The starting design was a 73-residue helical minibinder that lay with its first helix along strands and loops of its target, a bacterial acireductone dioxygenase.

Target sequence: MAELTPLWTLNPTRDPKRIAAFLAERDIAYERWDLPEKVVQIASKSRLSDDEKTEVLDTFRAHLDRLAQDAGYVDADLIAIRSDFDGIDEALAKFDKVHYHDDDEVRAIVGGQGIFGFIADDGRQFLLRVEAGDYISVPKGMWHWFYCDDEKNITAIRLFRDTSGWVPHYRSTERGVPAS

Starting sequence: SKKRLYMIVDYLRLQIYIIFRNESKDDPDYQRLVSLANEMDEAIEEGDEEGVKRLAKELRRLIKEKRREIRSQ

The predicted pose of the binder on its target:
């Protein structure tokens, strides 16, 4: 279950109704997806074959078809972050900078965990720890960053309308740091 | 603007959150830092610009000092 931490209170919550309401007020779509045991097993592997990635995507075909119809997310792939990947710290550093995109950033977590940070329109910042079973859609134009804990272990389905909209527009070189 | 000042204080709270992620919230250093961040919010709400600057400077100093202390352990 996700964990929401408004930084102005430093009081986390794991209550899914409170999390969903908080995020909806800020135009962040959030869902819980049921993960079949076969997906949990595949997503826990250190390396996934192309066939295993396809099997995970096929498992969620009903979700993917709904999102394509309702939100235009017509394409999907599966990514994994592991602590022993070549160049992983450099790749993670790109996500850990405050940025926004010209299209929605859409992720369904099928394994591991990670942390999103957000800057709301009023300047207040909050963290959302996501884990296996969490779906999130970060709307275009929203300032955010993403980082991993020390495990550096997350497996996610990415959903797209158009990959050209994922070009990041950076505000800062550090997480949560305001532009001067 | 209040927006910019809230971004700053919540950034400082992020640093507190990271530093104390494996510590008890009953830690006196944690309590002190959280109290100062709450005072900074009050100064922002009141439009007390000199108070905001003073509290931000003190918070940055104490956060840096605590970070050094943890790294040396």
């Amino acid at each position: 279950m996700a964990e929401l931490t408004p930084l102005w209170t430093l009081n986390p919550t794991r209550d899914p109704k409170r999390i969903a309401a908080f995020l909806a007020e800020r135009d962040i779509a959030y869902e819980r997806w049921d993960l079949p045991e076969k997906v949990v097993q595949i997503a826990s592997k250190s390396r996934l074959s192309d066939d295993e990635k396809t099997e995970v995507l096929d498992t969620f075909r009903a979700h993917l078809d709904r999102l394509a119809q309702d939100a235009g997310y017509v394409d999907a792939d599966l990514i994994a972050i592991r602590s022993d990947f070549d160049g992983i710290d450099e790749a993670l550093a790109k996500f850990d900078k405050v940025h926004y995109h010209d299209d929605d950033e859409v992720r369904a977590i099928v394994g591991g965990q990670g942390i999103f940070g957000f800057i709301a329109d009023d300047g207040r910042q909050f963290l959302l720890r996501v884990e296996a079973g969490d779906y999130i859609s970060v709307p275009k134009g929203m300032w955010h960053w993403f980082y991993c804990d020390d495990e550096k272990n997350i497996t996610a389905i990415r959903l797209f309308r158009d990959t050209s909209g994922w070009v990041p527009h950076y505000r800062s070189t550090e997480r949560g740091v305001p532009a001067s | 603007s209040k927006k910019r000042l809230y971004m700053i204080v919540d950034y400082l709270r992020l640093q507190i959150y990271i530093i104390f992620r494996n510590e008890s919230k009953d830690d006196p250093d944690y309590q002190r830092l959280v109290s100062l961040a709450n005072e900074m919010d009050e100064a922002i709400e009141e439009g007390d610009e000199e108070g905001v600057k003073r509290l931000a400077k003190e918070l940055r100093r104490l956060i840096k000092e605590k970070r050094r202390e943890i790294r040396s352990q």

On helix 1, the binder's M7 made backbone hydrogen bonds to target G123 and Q125, while L14 and Y17 covered a hydrophobic patch around target L127. Binder D10 and, from helix 2, D41 formed salt bridges with target R124. All structures and outcomes here were computed rather than measured, with changes in binding reflecting a prediction of each variant's interface.

## Round 1: Positions 6, 7 and 13

Y6->H, M7->L and R13->L altered helix 1. Y6 had rested against target R124, M7 against target I119, G123 and P178, and R13 against target L7, W8 and L10. The prediction made this set a heavy loser for binding. No reliable pose emerged, so the contacts could not explain the loss.

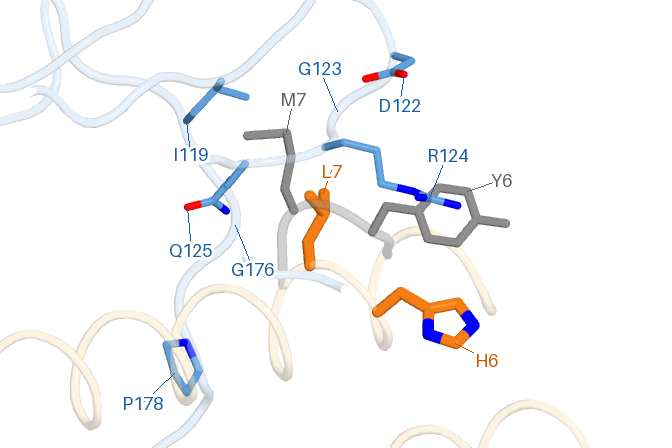
M7->L and Y6->H near target I119, G123, R124 and P178, with old side chains gray, new ones orange and target residues blue. Only one of the repeated predictions is pictured each time, with dashes for its possible hydrogen bonds; the discussion ignores those that don't recur across predictions.

## Round 2: Position 41

D41->S replaced the helix 2 aspartate that paired with target R124. Following this mutation, the target was expected to be bound far worse than by the working design. Serine made no lasting contact, suggesting that this design depended on a side chain able to reach the arginine and offset its charge.

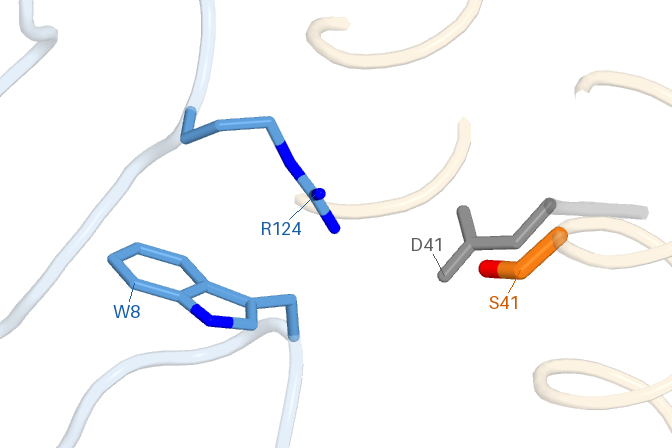
D41->S beside target W8 and R124.

## Round 3: Positions 13, 14 and 30

R13->Q, L14->I and Y30->K came together. R13 had lain on the target's L7 to L10 loop, L14 had contacted target L7, L127, W145 and R175, and Y30 on helix 2 had grazed target L10. The variant was predicted to bind far less avidly than the working design. It could not be placed with confidence, leaving the cause unresolved.

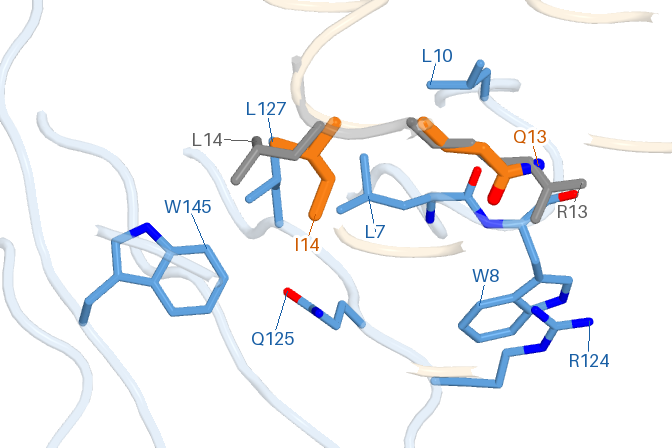
L14->I and R13->Q, laid onto the earlier design's pose, near target L7, W8, L127 and W145.

## Round 4: Positions 4, 13 and 30

R4->Y replaced a helix 1 residue hydrogen-bonded to the backbone of target A179, while R13->I and Y30->W changed two neighbors of target L10. The computed result was a worse binder. W30 and V34 settled against target L10, but Y4 had no stable partner, I13 missed target W8, and binder K25 lost its hydrogen bond to the target backbone. These losses may have outweighed the added packing.

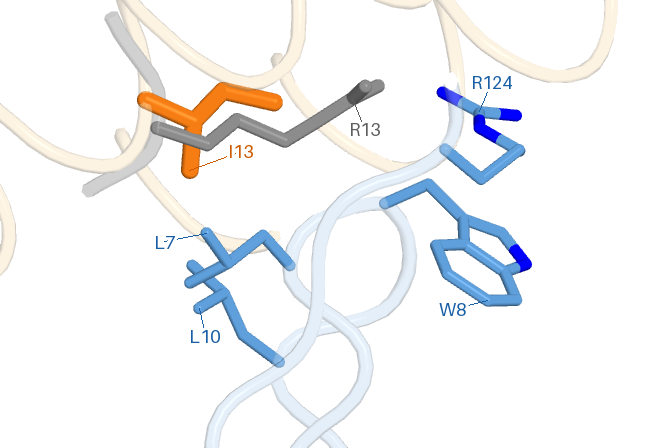
R13->I among target L7, W8, L10 and R124.

## Round 5: Position 41

D41->N exchanged the carboxylate facing target R124 for an amide of similar size. Against the working design, modelled binding was weaker. Asparagine hydrogen-bonded to R124, and binder K25 again lost its bond to target L10. A neutral hydrogen bond probably replaced only part of the salt bridge, which fitted a milder loss than with serine.

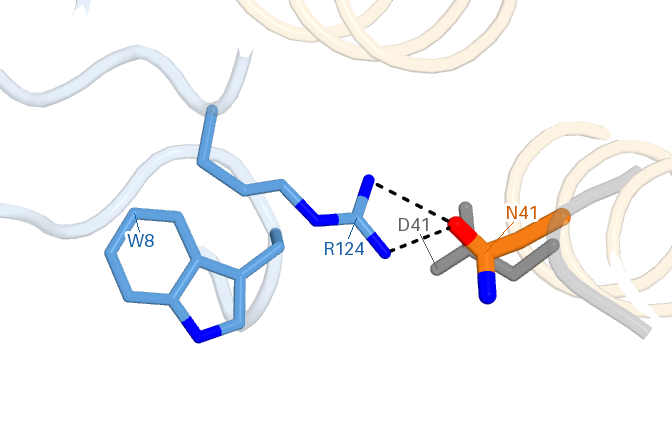
D41->N beside target W8 and R124.

## Round 6: Position 38

N38->Q lengthened a helix 2 side chain that had only brushed target W8. The prediction was roughly neutral for binding. Glutamine found no consistent partner, so little seemed to be at stake. The starting sequence remained the working design.

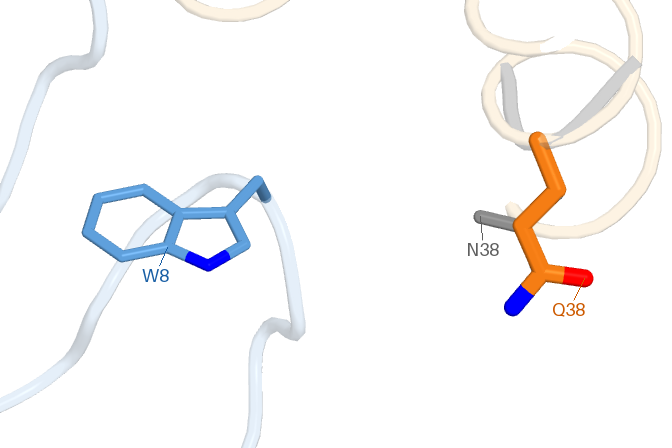
N38->Q near target W8.

## Round 7: Position 6

Y6->R put a positive charge where tyrosine had leaned on target R124. The target was expected to be bound about as well as before. R6 hydrogen-bonded to the backbone of target D122 and contacted G123 and R124, while binder I18 slipped from target R175. Repulsion between R6 and target R124 may have offset the new bond. The mutation was not kept.

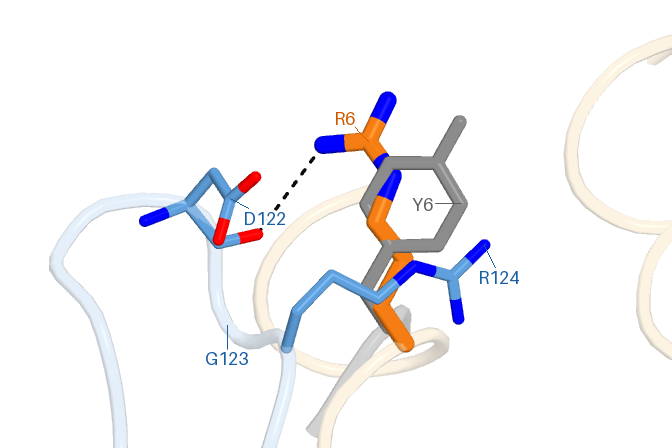
Y6->R beside target D122, G123 and R124.

## Round 8: Position 13

R13->G removed a side chain that had covered target L7, W8 and L10 while holding its positive charge near target R124. The variant was predicted to bind more avidly, and it became the working design.

Glycine made only faint contact, but binder I16 and V34 now met target L10, and K3 reached target G123. Binder M7, D10 and Y11 lost contacts with target I119, L7 and E174, respectively. Less repulsion and more room for the target loop were plausible causes. Leucine, glutamine and isoleucine had also removed the charge, but they were bulkier and came with other mutations.

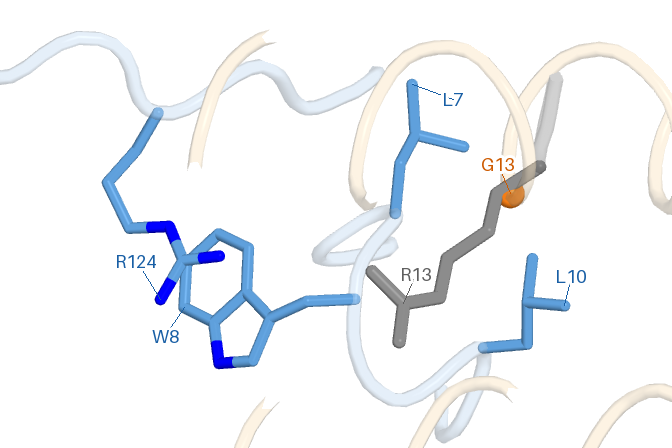
R13->G among target L7, W8, L10 and R124.

## Round 9: Positions 7, 9 and 38

M7->T, V9->Q and N38->G spanned both helices. M7 had engaged target G123 and Q125, V9 had skimmed target L7 and R124, and N38 had grazed target W8 and T9. The set was a predicted loser for binding. Yet T7 hydrogen-bonded to target G123 and Q125 and touched V177 and P178, while Q9 bonded to target R124. The contacts did not explain the decline, although threonine and glycine generally suit helices poorly.

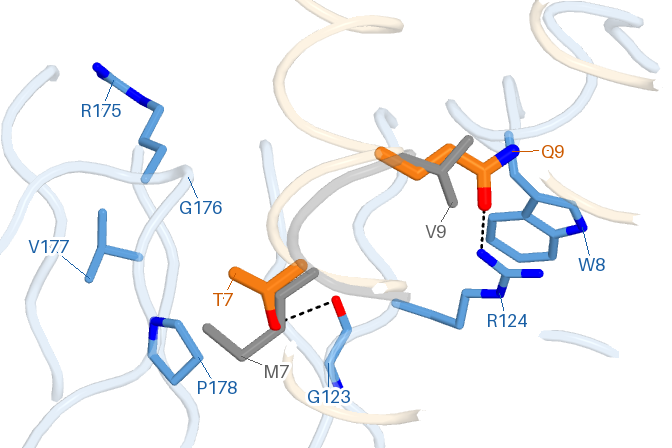
M7->T and V9->Q near target G123, R124, V177 and P178.

## Round 10: Position 41

D41->N returned, now alongside G13, with the aspartate touching target W8 and pairing with R124. Binding was expected to be about as good as the working design's, and D41 stayed. Asparagine kept the W8 contact and hydrogen-bonded to R124. With binder R13 gone, a balancing negative charge may have mattered less than in round 5.

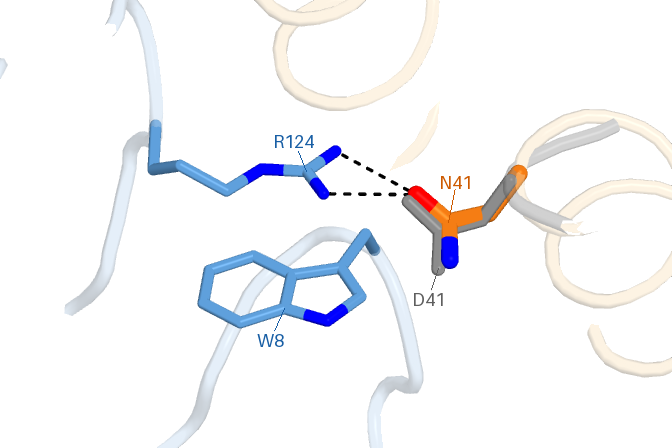
D41->N with target W8 and R124.

## Round 11: Positions 3, 6 and 14

K3->H, Y6->E and L14->W all fell on helix 1. K3 had hydrogen-bonded to the backbone of target D121, Y6 had touched target R124, and L14 had sat among target L7, L127, W145 and R175. The modelled result was weaker binding. E6 gained a salt bridge to target R124, but H3 lost the backbone bond, and W14 traded target L7 for Y147. Tryptophan may have fitted the patch less well, though its effect was not isolated.

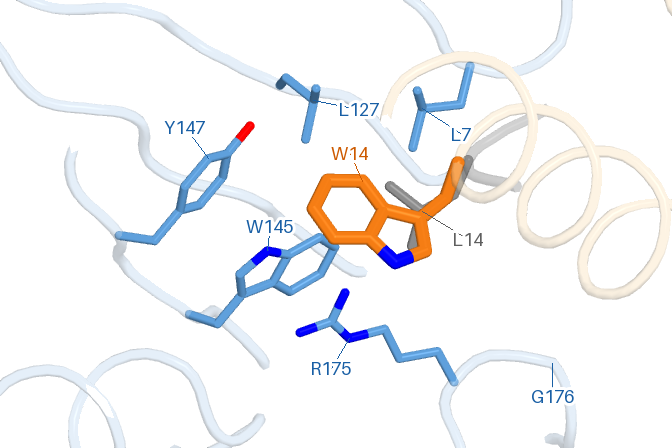
L14->W among target L7, L127, W145, Y147 and R175.

## Round 12: Positions 3, 6 and 14

K3->M, Y6->R and L14->V changed the same partners of target D121, R124 and the hydrophobic patch. The prediction was a worse binder. The pose moved: M3 had no stable contact, R6 sat near target R124 without the bond seen in round 7, and V14 reached only target L7 and Q125. Binder Y17 gained target L7 and W145, but M7 lost its hold on target G123 and Q125. Since Y6->R alone had been neutral earlier, the other two mutations were likelier causes.

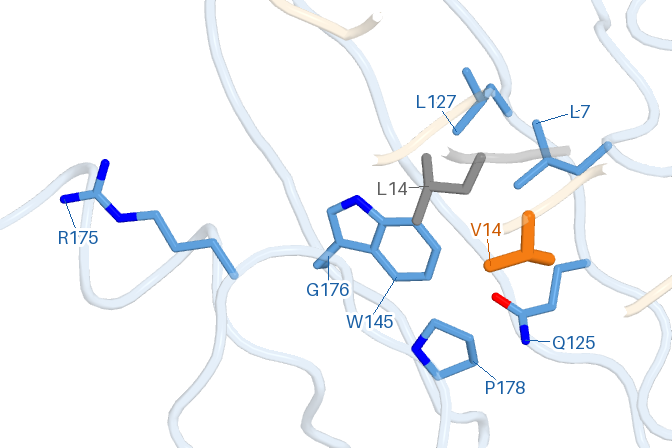
L14->V near target L7, Q125, L127 and W145.

## Round 13: Position 11

Y11->F removed the hydroxyl from a helix 1 ring lying on target G176, V177 and P178. Computed binding was about equivalent to the working design's, and Y11 was retained. Phenylalanine preserved those contacts, suggesting that the ring did the useful work.

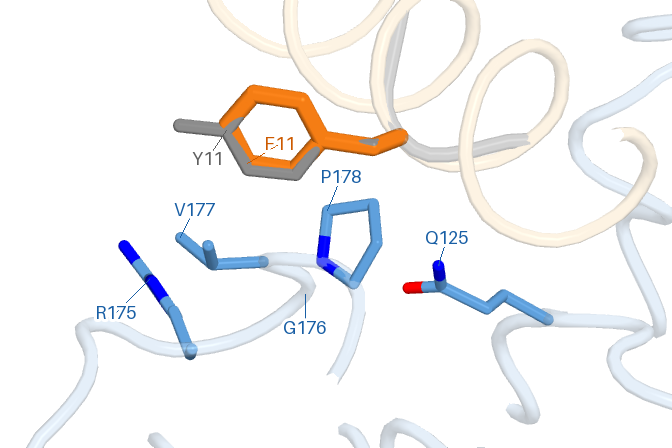
Y11->F against target G176, V177 and P178.

## Round 14: Positions 6, 17 and 38

Y6->Q, Y17->I and N38->Y were combined. Y6 had contacted target R124, Y17 had covered target L10 and L127, and N38 had lightly met target W8 and T9. The prediction counted this as a loss for binding. Q6 and I17 kept the same partners and Y38 stayed peripheral, while binder Y11 lost target G176. Isoleucine may have covered less surface than the ring, but the contacts offered no clear explanation.

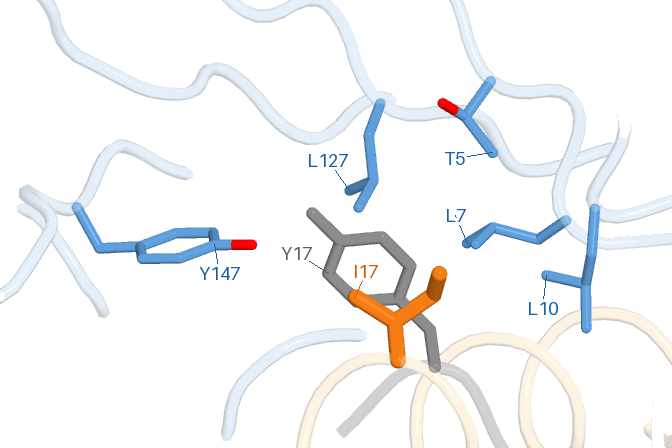
Y17->I near target T5, L10 and L127.

## Round 15: Positions 6, 10 and 18

Y6->R, D10->G and I18->L ran along helix 1. Y6 had rested on target R124, and I18 had just reached target R175. D10 had touched target W8, paired with R124 and hydrogen-bonded to the Q125 backbone. Following these mutations, the target was expected to be bound better, and all three entered the working design.

R6 bonded to the backbone of target D122, G10 and L18 made only slight contact, and E45 on the binder's helix 2 formed a new salt bridge with target R124. Removing the aspartate may have eased crowding while E45 took over its role, but no single mutation could be credited.

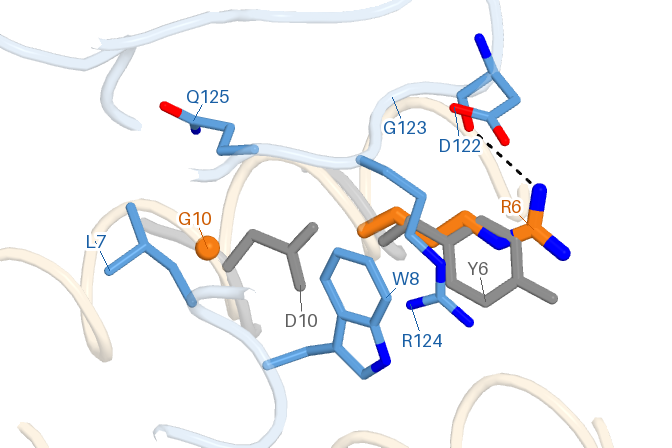
D10->G and Y6->R near target W8, D122, R124 and Q125.

## Round 16: Positions 6, 7 and 41

R6->H, M7->E and D41->S followed. R6 had bonded to target D122, M7 had nestled against target I119, G123 and V177, and D41 had paired with target R124. The variant was predicted to bind about as avidly as the working design and was not adopted. E7 gained a salt bridge to target R171 and a hydrogen bond to the A179 backbone. Meanwhile, S41 lacked the salt bridge, and H6 and K3 made no bonds to target D122 and D121. Gains and losses may have cancelled, with binder E45 perhaps covering for D41.

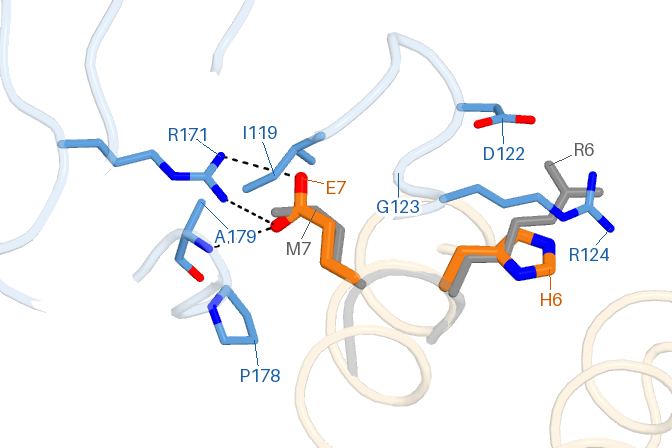
M7->E and R6->H near target I119, D122, R124, R171 and A179.

## What the target favored

The best design came from round 15. It carried Y6->R, D10->G, R13->G and I18->L, had a confidently modelled interface, and was predicted to bind better than the start.

Final sequence: SKKRLRMIVGYLGLQIYLIFRNESKDDPDYQRLVSLANEMDEAIEEGDEEGVKRLAKELRRLIKEKRREIRSQ

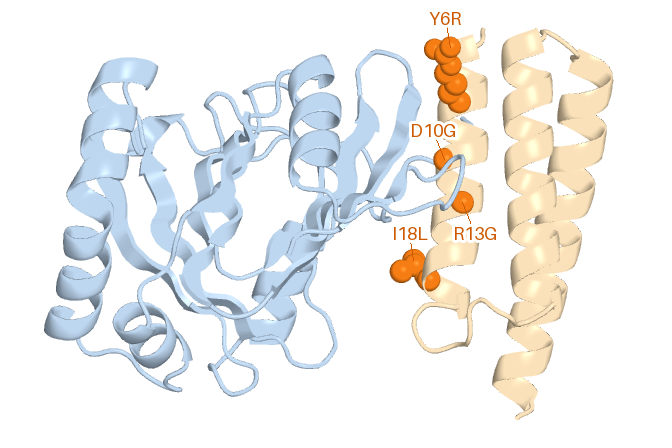
The final complex, with the target pale blue, the binder pale orange and side chains that differ from the start as orange spheres.

The predictions favored a helix presenting leucine at 14 and tyrosine at 17 to the patch around target L127, with an aromatic ring at 11 against the target's G176 to P178 loop. Binder K3, R6 and M7 supplied hydrogen bonds to the target's D121 to Q125 stretch, although tyrosine had served about as well at 6. Facing the target's L7 to L10 loop, glycine was favored at 13 and accommodated at 10. Target R124 was met by acidic side chains at 41 and 45, with the charge at 41 mattering most while R13 was present.

The predictions argued against arginine at 13 and, less firmly because other mutations came along, against replacing K3, L14 or Y17. Added contacts did not reliably improve modelled binding, and both improvements included the removal of a side chain.